# How a nanobody meets L-2-amino-thiazoline-4-carboxylic acid hydrolase

The starting design was a nanobody that laid its CDR2 along a strand of the target, a bacterial L-2-amino-thiazoline-4-carboxylic acid hydrolase. All structures and binding outcomes here came from computational prediction, not from measurement.

Target sequence: MIKNEASDRGQHIKDLRDAIEHRATWFYYLVQEAKKRGLDYDFASDAITACGCFHGDSKYTKTDDLKAFAPEFVSDNVCNIFEMDTEVTDDEFNITFHYCPLVAAWKKLTDDEEEIAKLCDIAMDGDRGICSTFPDFEFELGKTIAKGDPICEVCFRKKQK

Starting nanobody: DVQLVESGGGLVQPGGSLRLSCAASGRTFIINSMGWFRQAPGKEREFIGAIDIARNIKYYALSEKGRFTISRDNSKNTLYLQMNSLRPEDTAVYYCAALLSRDLQTEENVDYWGQGTLVTVSS

Folding the sequences together gives this model.
Amino acid sequence: MIKNEASDRGQHIKDLRDAIEHRATWFYYLVQEAKKRGLDYDFASDAITACGCFHGDSKYTKTDDLKAFAPEFVSDNVCNIFEMDTEVTDDEFNITFHYCPLVAAWKKLTDDEEEIAKLCDIAMDGDRGICSTFPDFEFELGKTIAKGDPICEVCFRKKQK
Amino acid sequence: DVQLVESGGGLVQPGGSLRLSCAASGRTFIINSMGWFRQAPGKEREFIGAIDIARNIKYYALSEKGRFTISRDNSKNTLYLQMNSLRPEDTAVYYCAALLSRDLQTEENVDYWGQGTLVTVSS
């Protein structure tokens, strides 16, 4: 059972969350229309991966240092939108999310919690795509709110040389 | 015009736990990061960990991973260091640090220091 309750972070964060919910709603209905046309989820995964690769190459400073990458990836707005707690060492950059506005939008659109979990995993292809533009990092998704966990866990690790 | 006051130091047995506090006062709104360093007798001051306040990112030295935890009060003016599984090698003066920037790992970037609090780990 999915539990996803926002804390009040002010109007600016609410507006940003509303914009993310709008994006999530577009994604949901594109998937529904693709399913009517006999497509599986691969088109969405490919598109969101490409989006992640684009942002990885254009939005972030290239580095092999997780401590330099972390504050570019987790801005103060992003931290507040997703209610993040983050820990960084030389080897690992671990993010815990306590709220997800994407899940909030999908919960308004469907009771199919298995589909919500699938949409979440595909949405993470954006982060996987970003990570793929950093040769020294690898990505891992742990628990997710979309699967009924109390938090989401996202990790970037230094690859072992 | 930022003041940092550490507390919670003292004598503790090996394997024990201790929680240090750092109360910040004055113009605290200018602080971007807070952290902990320590200095053992005859050694250079070493980084333990720090927090980027706005992003809620905690940075830790690898050697302290898993034993030491940094946290900050929701009131946003007190930094904590929870130290578990203490060893005699952890005996040091522990300093609270505040930075106007994000570059937390070297003492050269620290803008404000506390006076330090002594932690002694001994039988």

Numbering is sequential along each chain, with no antibody scheme. Binder Asn56, Lys58 and Tyr60 paired backbone to backbone with target Thr86 and Val88. Beside that strand, binder Arg55, Ile57 and Tyr59 covered a target surface including Lys67, Ala70, Pro71 and Val74, while CDR3 reached target Lys67 through Gln105.

Every replacement was made in the binder, and each mutant was built on and compared with the template, meaning the best design up to that point.

## CDR2 along the target strand

Ala54Pro with Arg55Lys was predicted to destabilize the complex severely. Ala54 had grazed target Asp76 and Cys79, while Arg55 had hydrogen-bonded to the backbone of target Pro71 and Val74. The mutant could not be placed reliably, and the effect of a stiffer backbone could not be separated from that of losing the arginine.

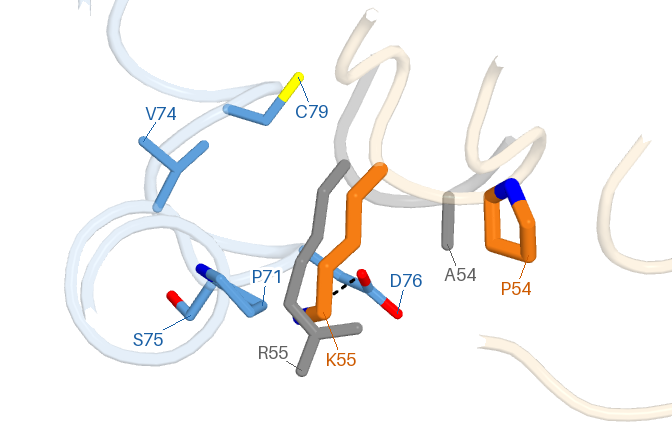
Ala54Pro and Arg55Lys near target Pro71, Val74 and Asp76, with old side chains in gray, new ones in orange and target residues in blue. Each close-up shows one of several predicted models, with close polar atoms joined by dashes; a bond that most other predictions lack is treated as absent in the text.

With Ile57Leu and Lys58Val, predicted affinity fell steeply. Ile57 had nestled among target Ala70, Pro71, Val74, Thr86 and Val88, and Lys58 had paired with the target strand. No dependable binding mode remained to show which replacement mattered.

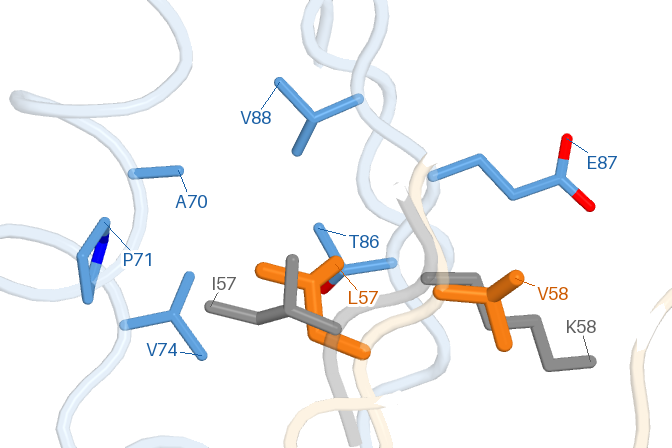
Ile57Leu and Lys58Val, overlaid on the earlier design's pose, near target Ala70, Val74, Thr86 and Val88.

Lys58Val alone was expected to reduce affinity greatly, leaving the pose uncertain. Lys58 had bonded to target Thr86 and Val88 through backbone atoms that valine also has, so the contacts did not explain the loss.

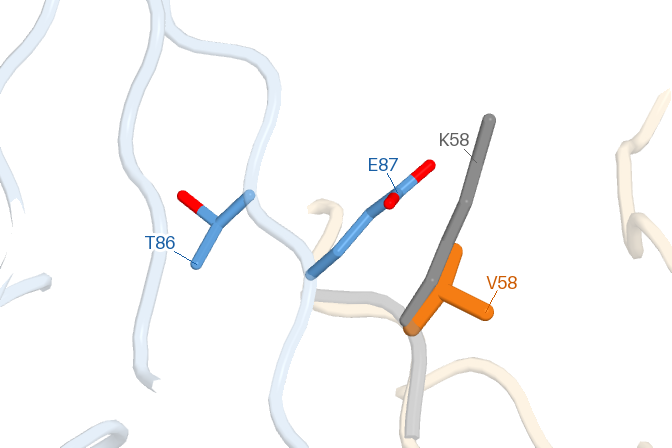
Lys58Val beside target Thr86 and Glu87.

Arg55Lys alone brought a large drop in predicted affinity, and no trustworthy pose emerged. Lysine kept the charge, so the missing feature was probably arginine's flat guanidinium group, which can both donate hydrogen bonds and lie against a surface such as target Pro71, Val74 and Ser75.

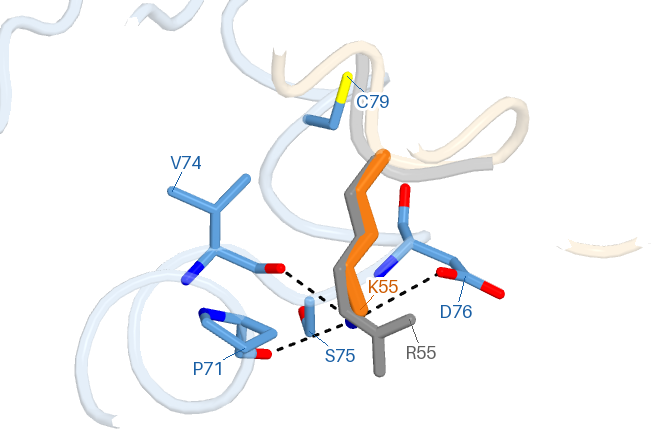
Arg55Lys near target Pro71, Val74, Ser75 and Asp76.

## The CDR3 edge

Gln105Ile was expected to enhance affinity greatly, and this mutant became the template. Glutamine had rested against target Lys67, whereas isoleucine made no lasting target contact. Elsewhere, binder Arg102 gained a salt bridge to target Asp76, and binder Leu62 left target Thr89. The benefit may have been indirect, through a CDR3 conformation that presented Arg102 better.

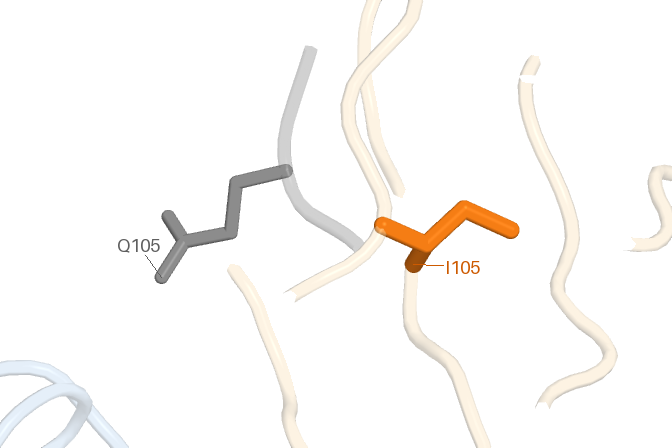
Gln105Ile, with the old binder overlaid on the new pose and no target residue near enough to draw.

## CDR2 between helix and strand

Ile57Tyr was predicted to destabilize the complex badly. In the template, isoleucine fitted against target Ala70, Pro71, Val74 and Thr86, but the mutant found no convincing placement. The aromatic ring was probably too large for that space.

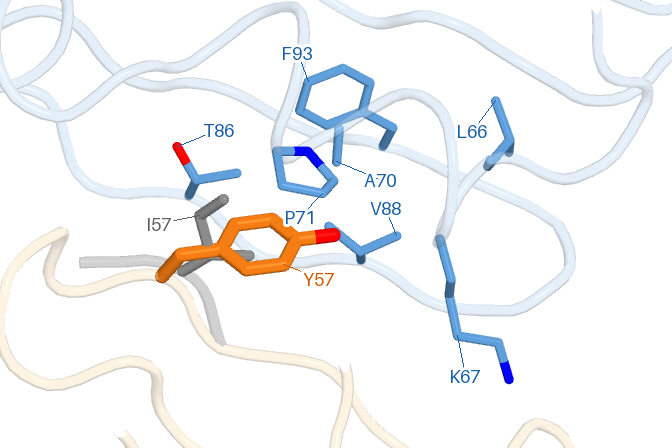
Ile57Tyr, overlaid on the earlier design's pose, among target Ala70, Pro71, Thr86, Val88 and Phe93.

Combining Arg55Leu with Ile57Thr sharply decreased predicted affinity. The pair removed both the side chain that bonded to the backbone of target Pro71 and some of the neighboring hydrophobic bulk. The resulting pose was too uncertain to interpret.

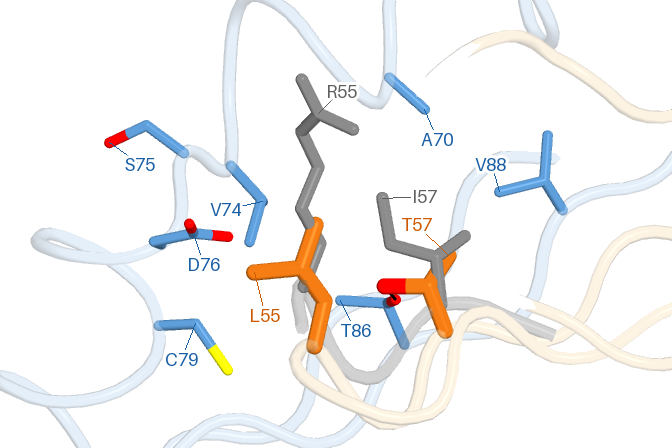
Arg55Leu and Ile57Thr near target Ala70, Val74, Asp76 and Thr86.

Ile57Thr by itself was expected to reduce affinity. Threonine still touched target Thr86 but lost Ala70, Pro71 and Val74, suggesting that a smaller, more polar side chain could not span the gap between strand and helix.

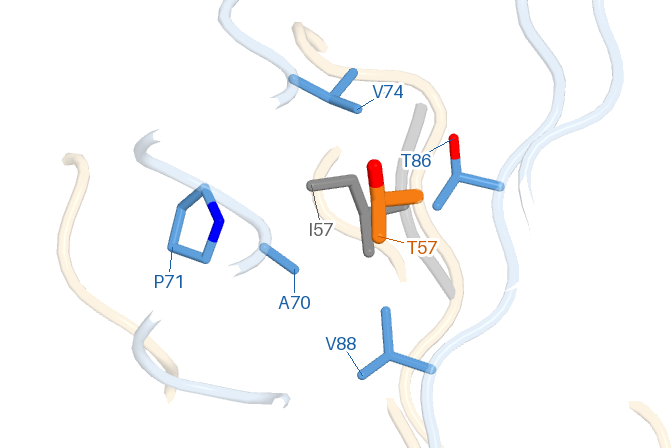
Ile57Thr among target Ala70, Pro71, Val74 and Thr86.

For Arg55Thr with Asn56Val, predicted affinity decreased. Thr55 leaned on target Ser75 and Asp76, without arginine's hydrogen bond to Pro71. Asn56 had bonded to target Asp85 and the backbones of Met84 and Thr86, whereas valine only brushed Cys79 and Thr86. Binder Arg102 also lost its salt bridge, so several polar losses could have contributed.

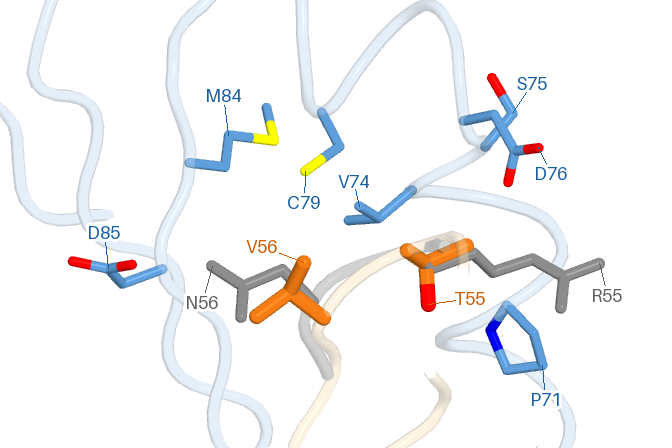
Arg55Thr and Asn56Val near target Pro71, Asp76, Met84 and Asp85.

## Around target Lys67 and the neighboring strand

Leu104Asp left predicted affinity essentially unchanged and was not kept. Leucine had skimmed target Lys67, and aspartate made similarly faint contact with Lys67, Ala68 and Pro71. Placing an acid near that lysine produced no salt bridge.

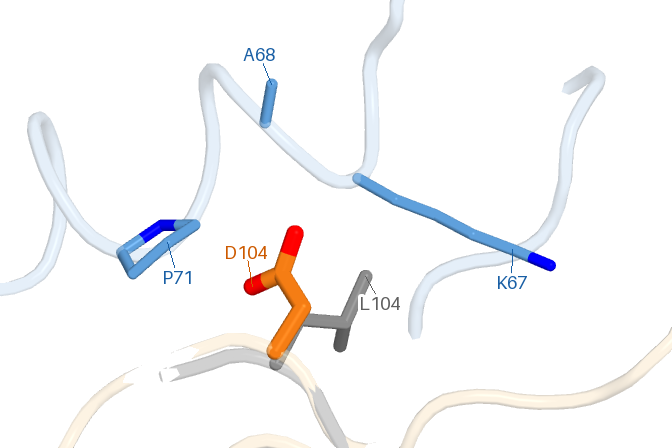
Leu104Asp near target Lys67, Ala68 and Pro71.

Asn56Lys with Leu104Gln was predicted to destabilize the complex strongly. Lys56 kept the backbone pairing, touched target Cys79 and formed a salt bridge with Asp85, while Gln104 bonded to the backbone of target Lys67. However, asparagine's hydrogen bond to the target Met84 backbone was gone, and it may have been worth more than these additions.

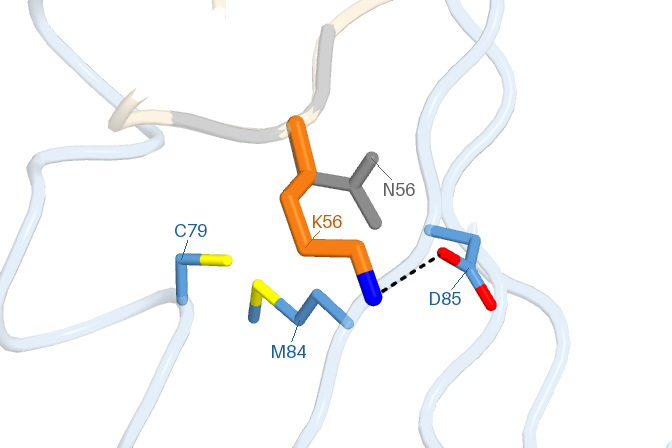
Asn56Lys beside target Cys79, Met84 and Asp85.

Tyr59Ser caused a large decrease in predicted affinity. The ring had lain against target Lys67 and Val88, whereas serine scarcely reached Val88. It probably left their nonpolar surfaces uncovered.

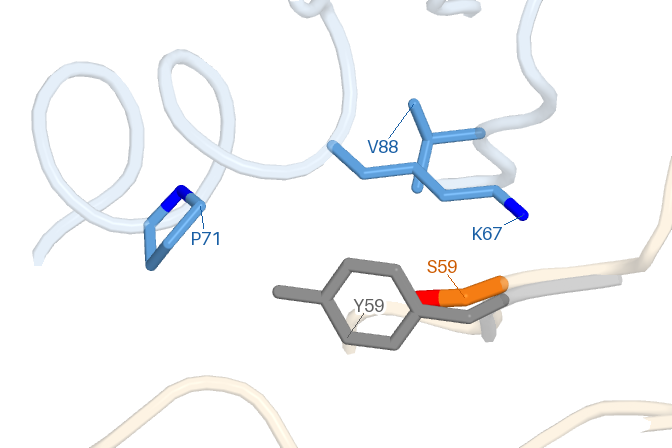
Tyr59Ser near target Lys67, Pro71 and Val88.

Ile57Leu alone was expected to reduce affinity. Leucine retained target Ala70, Pro71 and Thr86 but exchanged Val74 for Val88. Since the two side chains are the same size, the position of the branch seemed to matter.

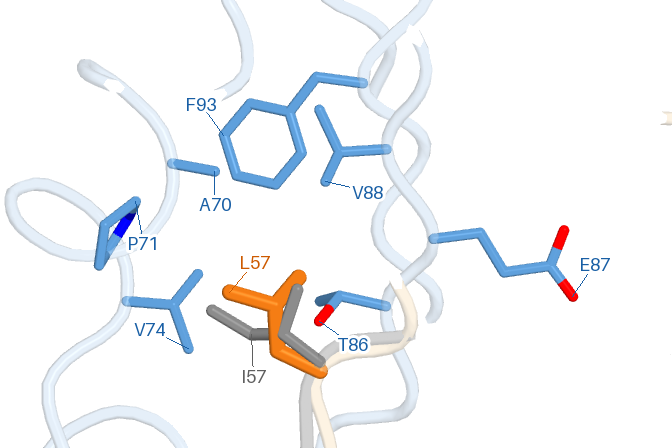
Ile57Leu among target Ala70, Pro71, Val74, Thr86 and Val88.

## The outlying loops and the CDR2 face

Ile30Ser with Ser101Ala was predicted to stabilize the complex, and both were carried into the template. Neither position, in CDR1 and CDR3 respectively, held a persistent target contact before or after. The contacts therefore offered no explanation, and neither replacement could be credited alone.

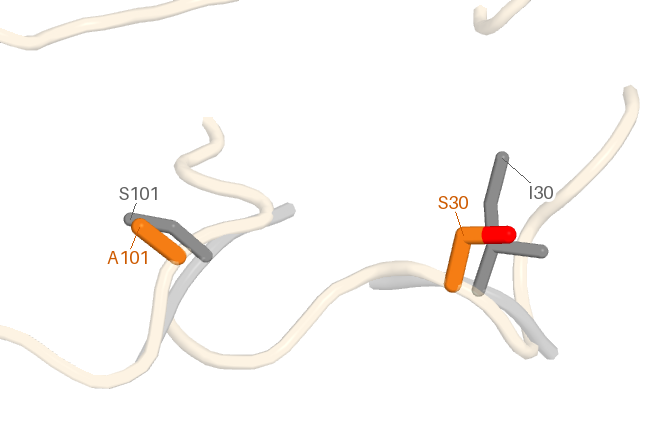
Ile30Ser and Ser101Ala, with no target residue near enough to draw.

Ala54Asn with Tyr59Gln lowered predicted affinity substantially. Position 54 stayed marginal near target Asp76, while Gln59 kept target Val88 but lost Lys67. Binder Leu104 gained contact with target Pro71, but binder Arg55 lost its bond to the target Val74 backbone. As with serine, removing the ring was a plausible cause, though it was not isolated here.

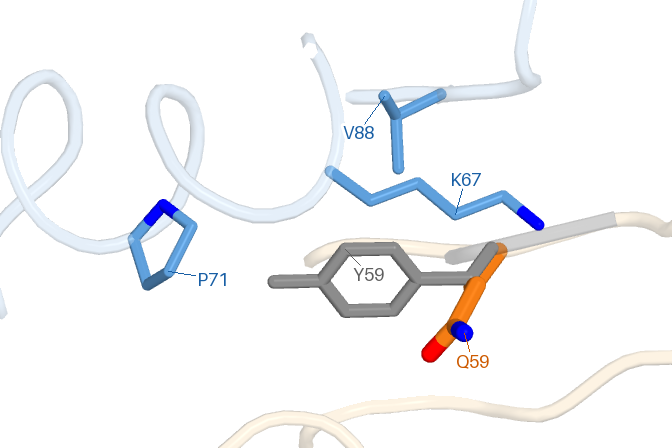
Tyr59Gln near target Lys67, Pro71 and Val88.

Asn56Leu with Leu104Asp was expected to reduce affinity greatly. Leu56 kept the backbone pairing and touched target Cys79, but its side chain could not hydrogen-bond to Met84 or Asp85. Position 104 lost the contact it made with target Lys67 in this template, and binder Lys65 lost a salt bridge to target Glu92. Because Leu104Asp had been neutral earlier, position 56 was the likelier cause.

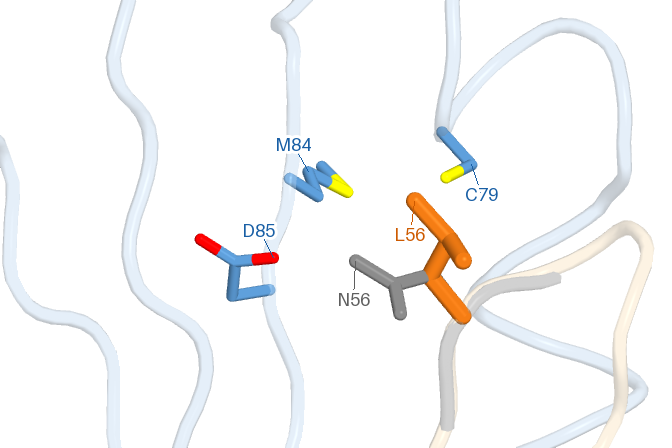
Asn56Leu beside target Cys79, Met84 and Asp85.

With Phe29Asp and Tyr59Phe, predicted affinity increased, and the mutant became the template. Phe59 kept target Lys67 and Val88 and added Pro71, although binder Leu104 eased away from Lys67. Position 29 had no stable target contact in either form. The tyrosine hydroxyl appeared dispensable, but the gain could have come from either replacement.

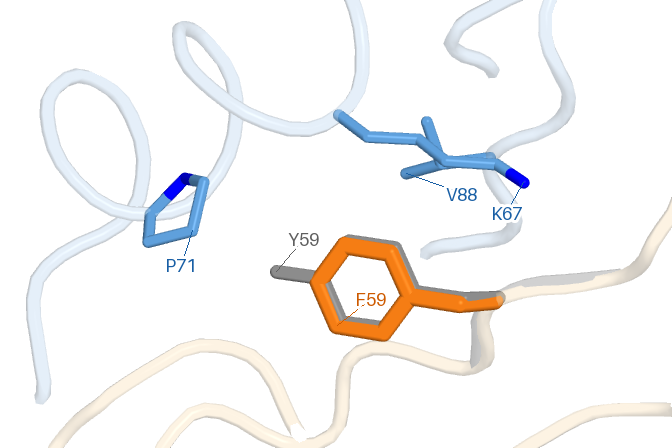
Tyr59Phe near target Lys67, Pro71 and Val88.

Asn56Gln with Leu104Asp was predicted to destabilize the complex. Glutamine kept the backbone pairing and touched target Cys79 but lost the bonds to Met84 and Asp85, perhaps because its amide sat one carbon too far out. Asp104 came close to the like charge of target Asp65, and binder Arg55 lost the template's salt bridge to target Asp76.

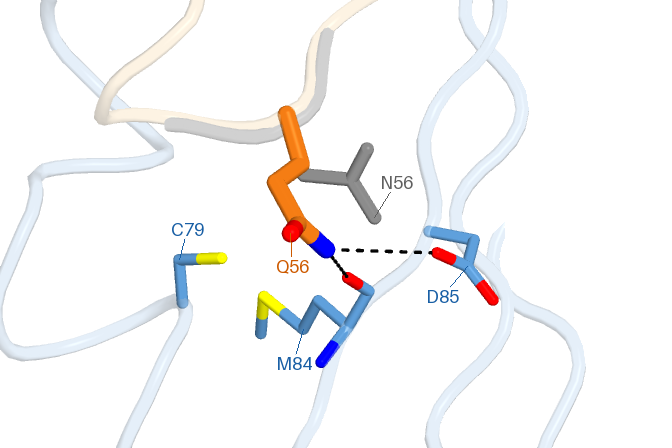
Asn56Gln beside target Cys79, Met84 and Asp85.

## The interface as a whole

The best design carried Phe29Asp, Ile30Ser, Tyr59Phe, Ser101Ala and Gln105Ile. Its predicted affinity was far above that of the starting nanobody, and its interface was modelled with confidence.

Final nanobody: DVQLVESGGGLVQPGGSLRLSCAASGRTDSINSMGWFRQAPGKEREFIGAIDIARNIKFYALSEKGRFTISRDNSKNTLYLQMNSLRPEDTAVYYCAALLARDLITEENVDYWGQGTLVTVSS

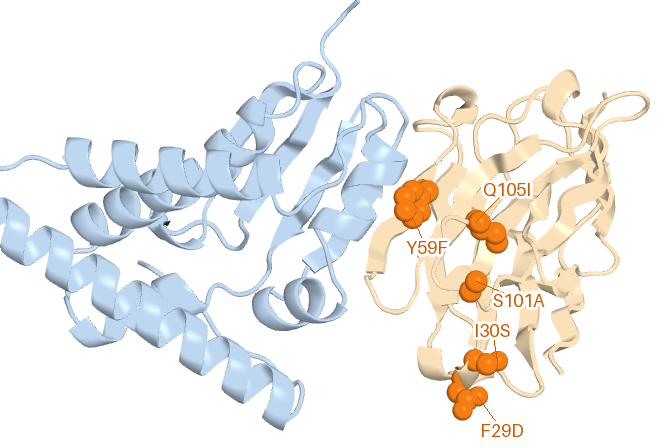
The final complex, with the target in pale blue, the binder in pale orange and side chains that differ from the start as orange spheres.

The predictions favored a binder that paired with target Thr86 and Val88 through the backbones of positions 56, 58 and 60. Along that segment, they favored arginine at 55 for target Asp76 and the Pro71 and Val74 backbones, and isoleucine at 57 for the space between helix and strand. Position 59 did best with an aromatic ring over target Lys67 and Val88. At 56, asparagine's short amide appeared best suited to target Met84 and Asp85, although it was never replaced alone.

In CDR3, the predictions favored isoleucine over glutamine at 105, accompanied by a salt bridge from binder Arg102 to target Asp76. They argued against lysine at 55, a larger, smaller or differently branched residue at 57, valine at 58 and a small polar residue at 59. Overall, they favored preserving the chemistry of the CDR2 core, with every accepted mutant including a replacement in the loops around it.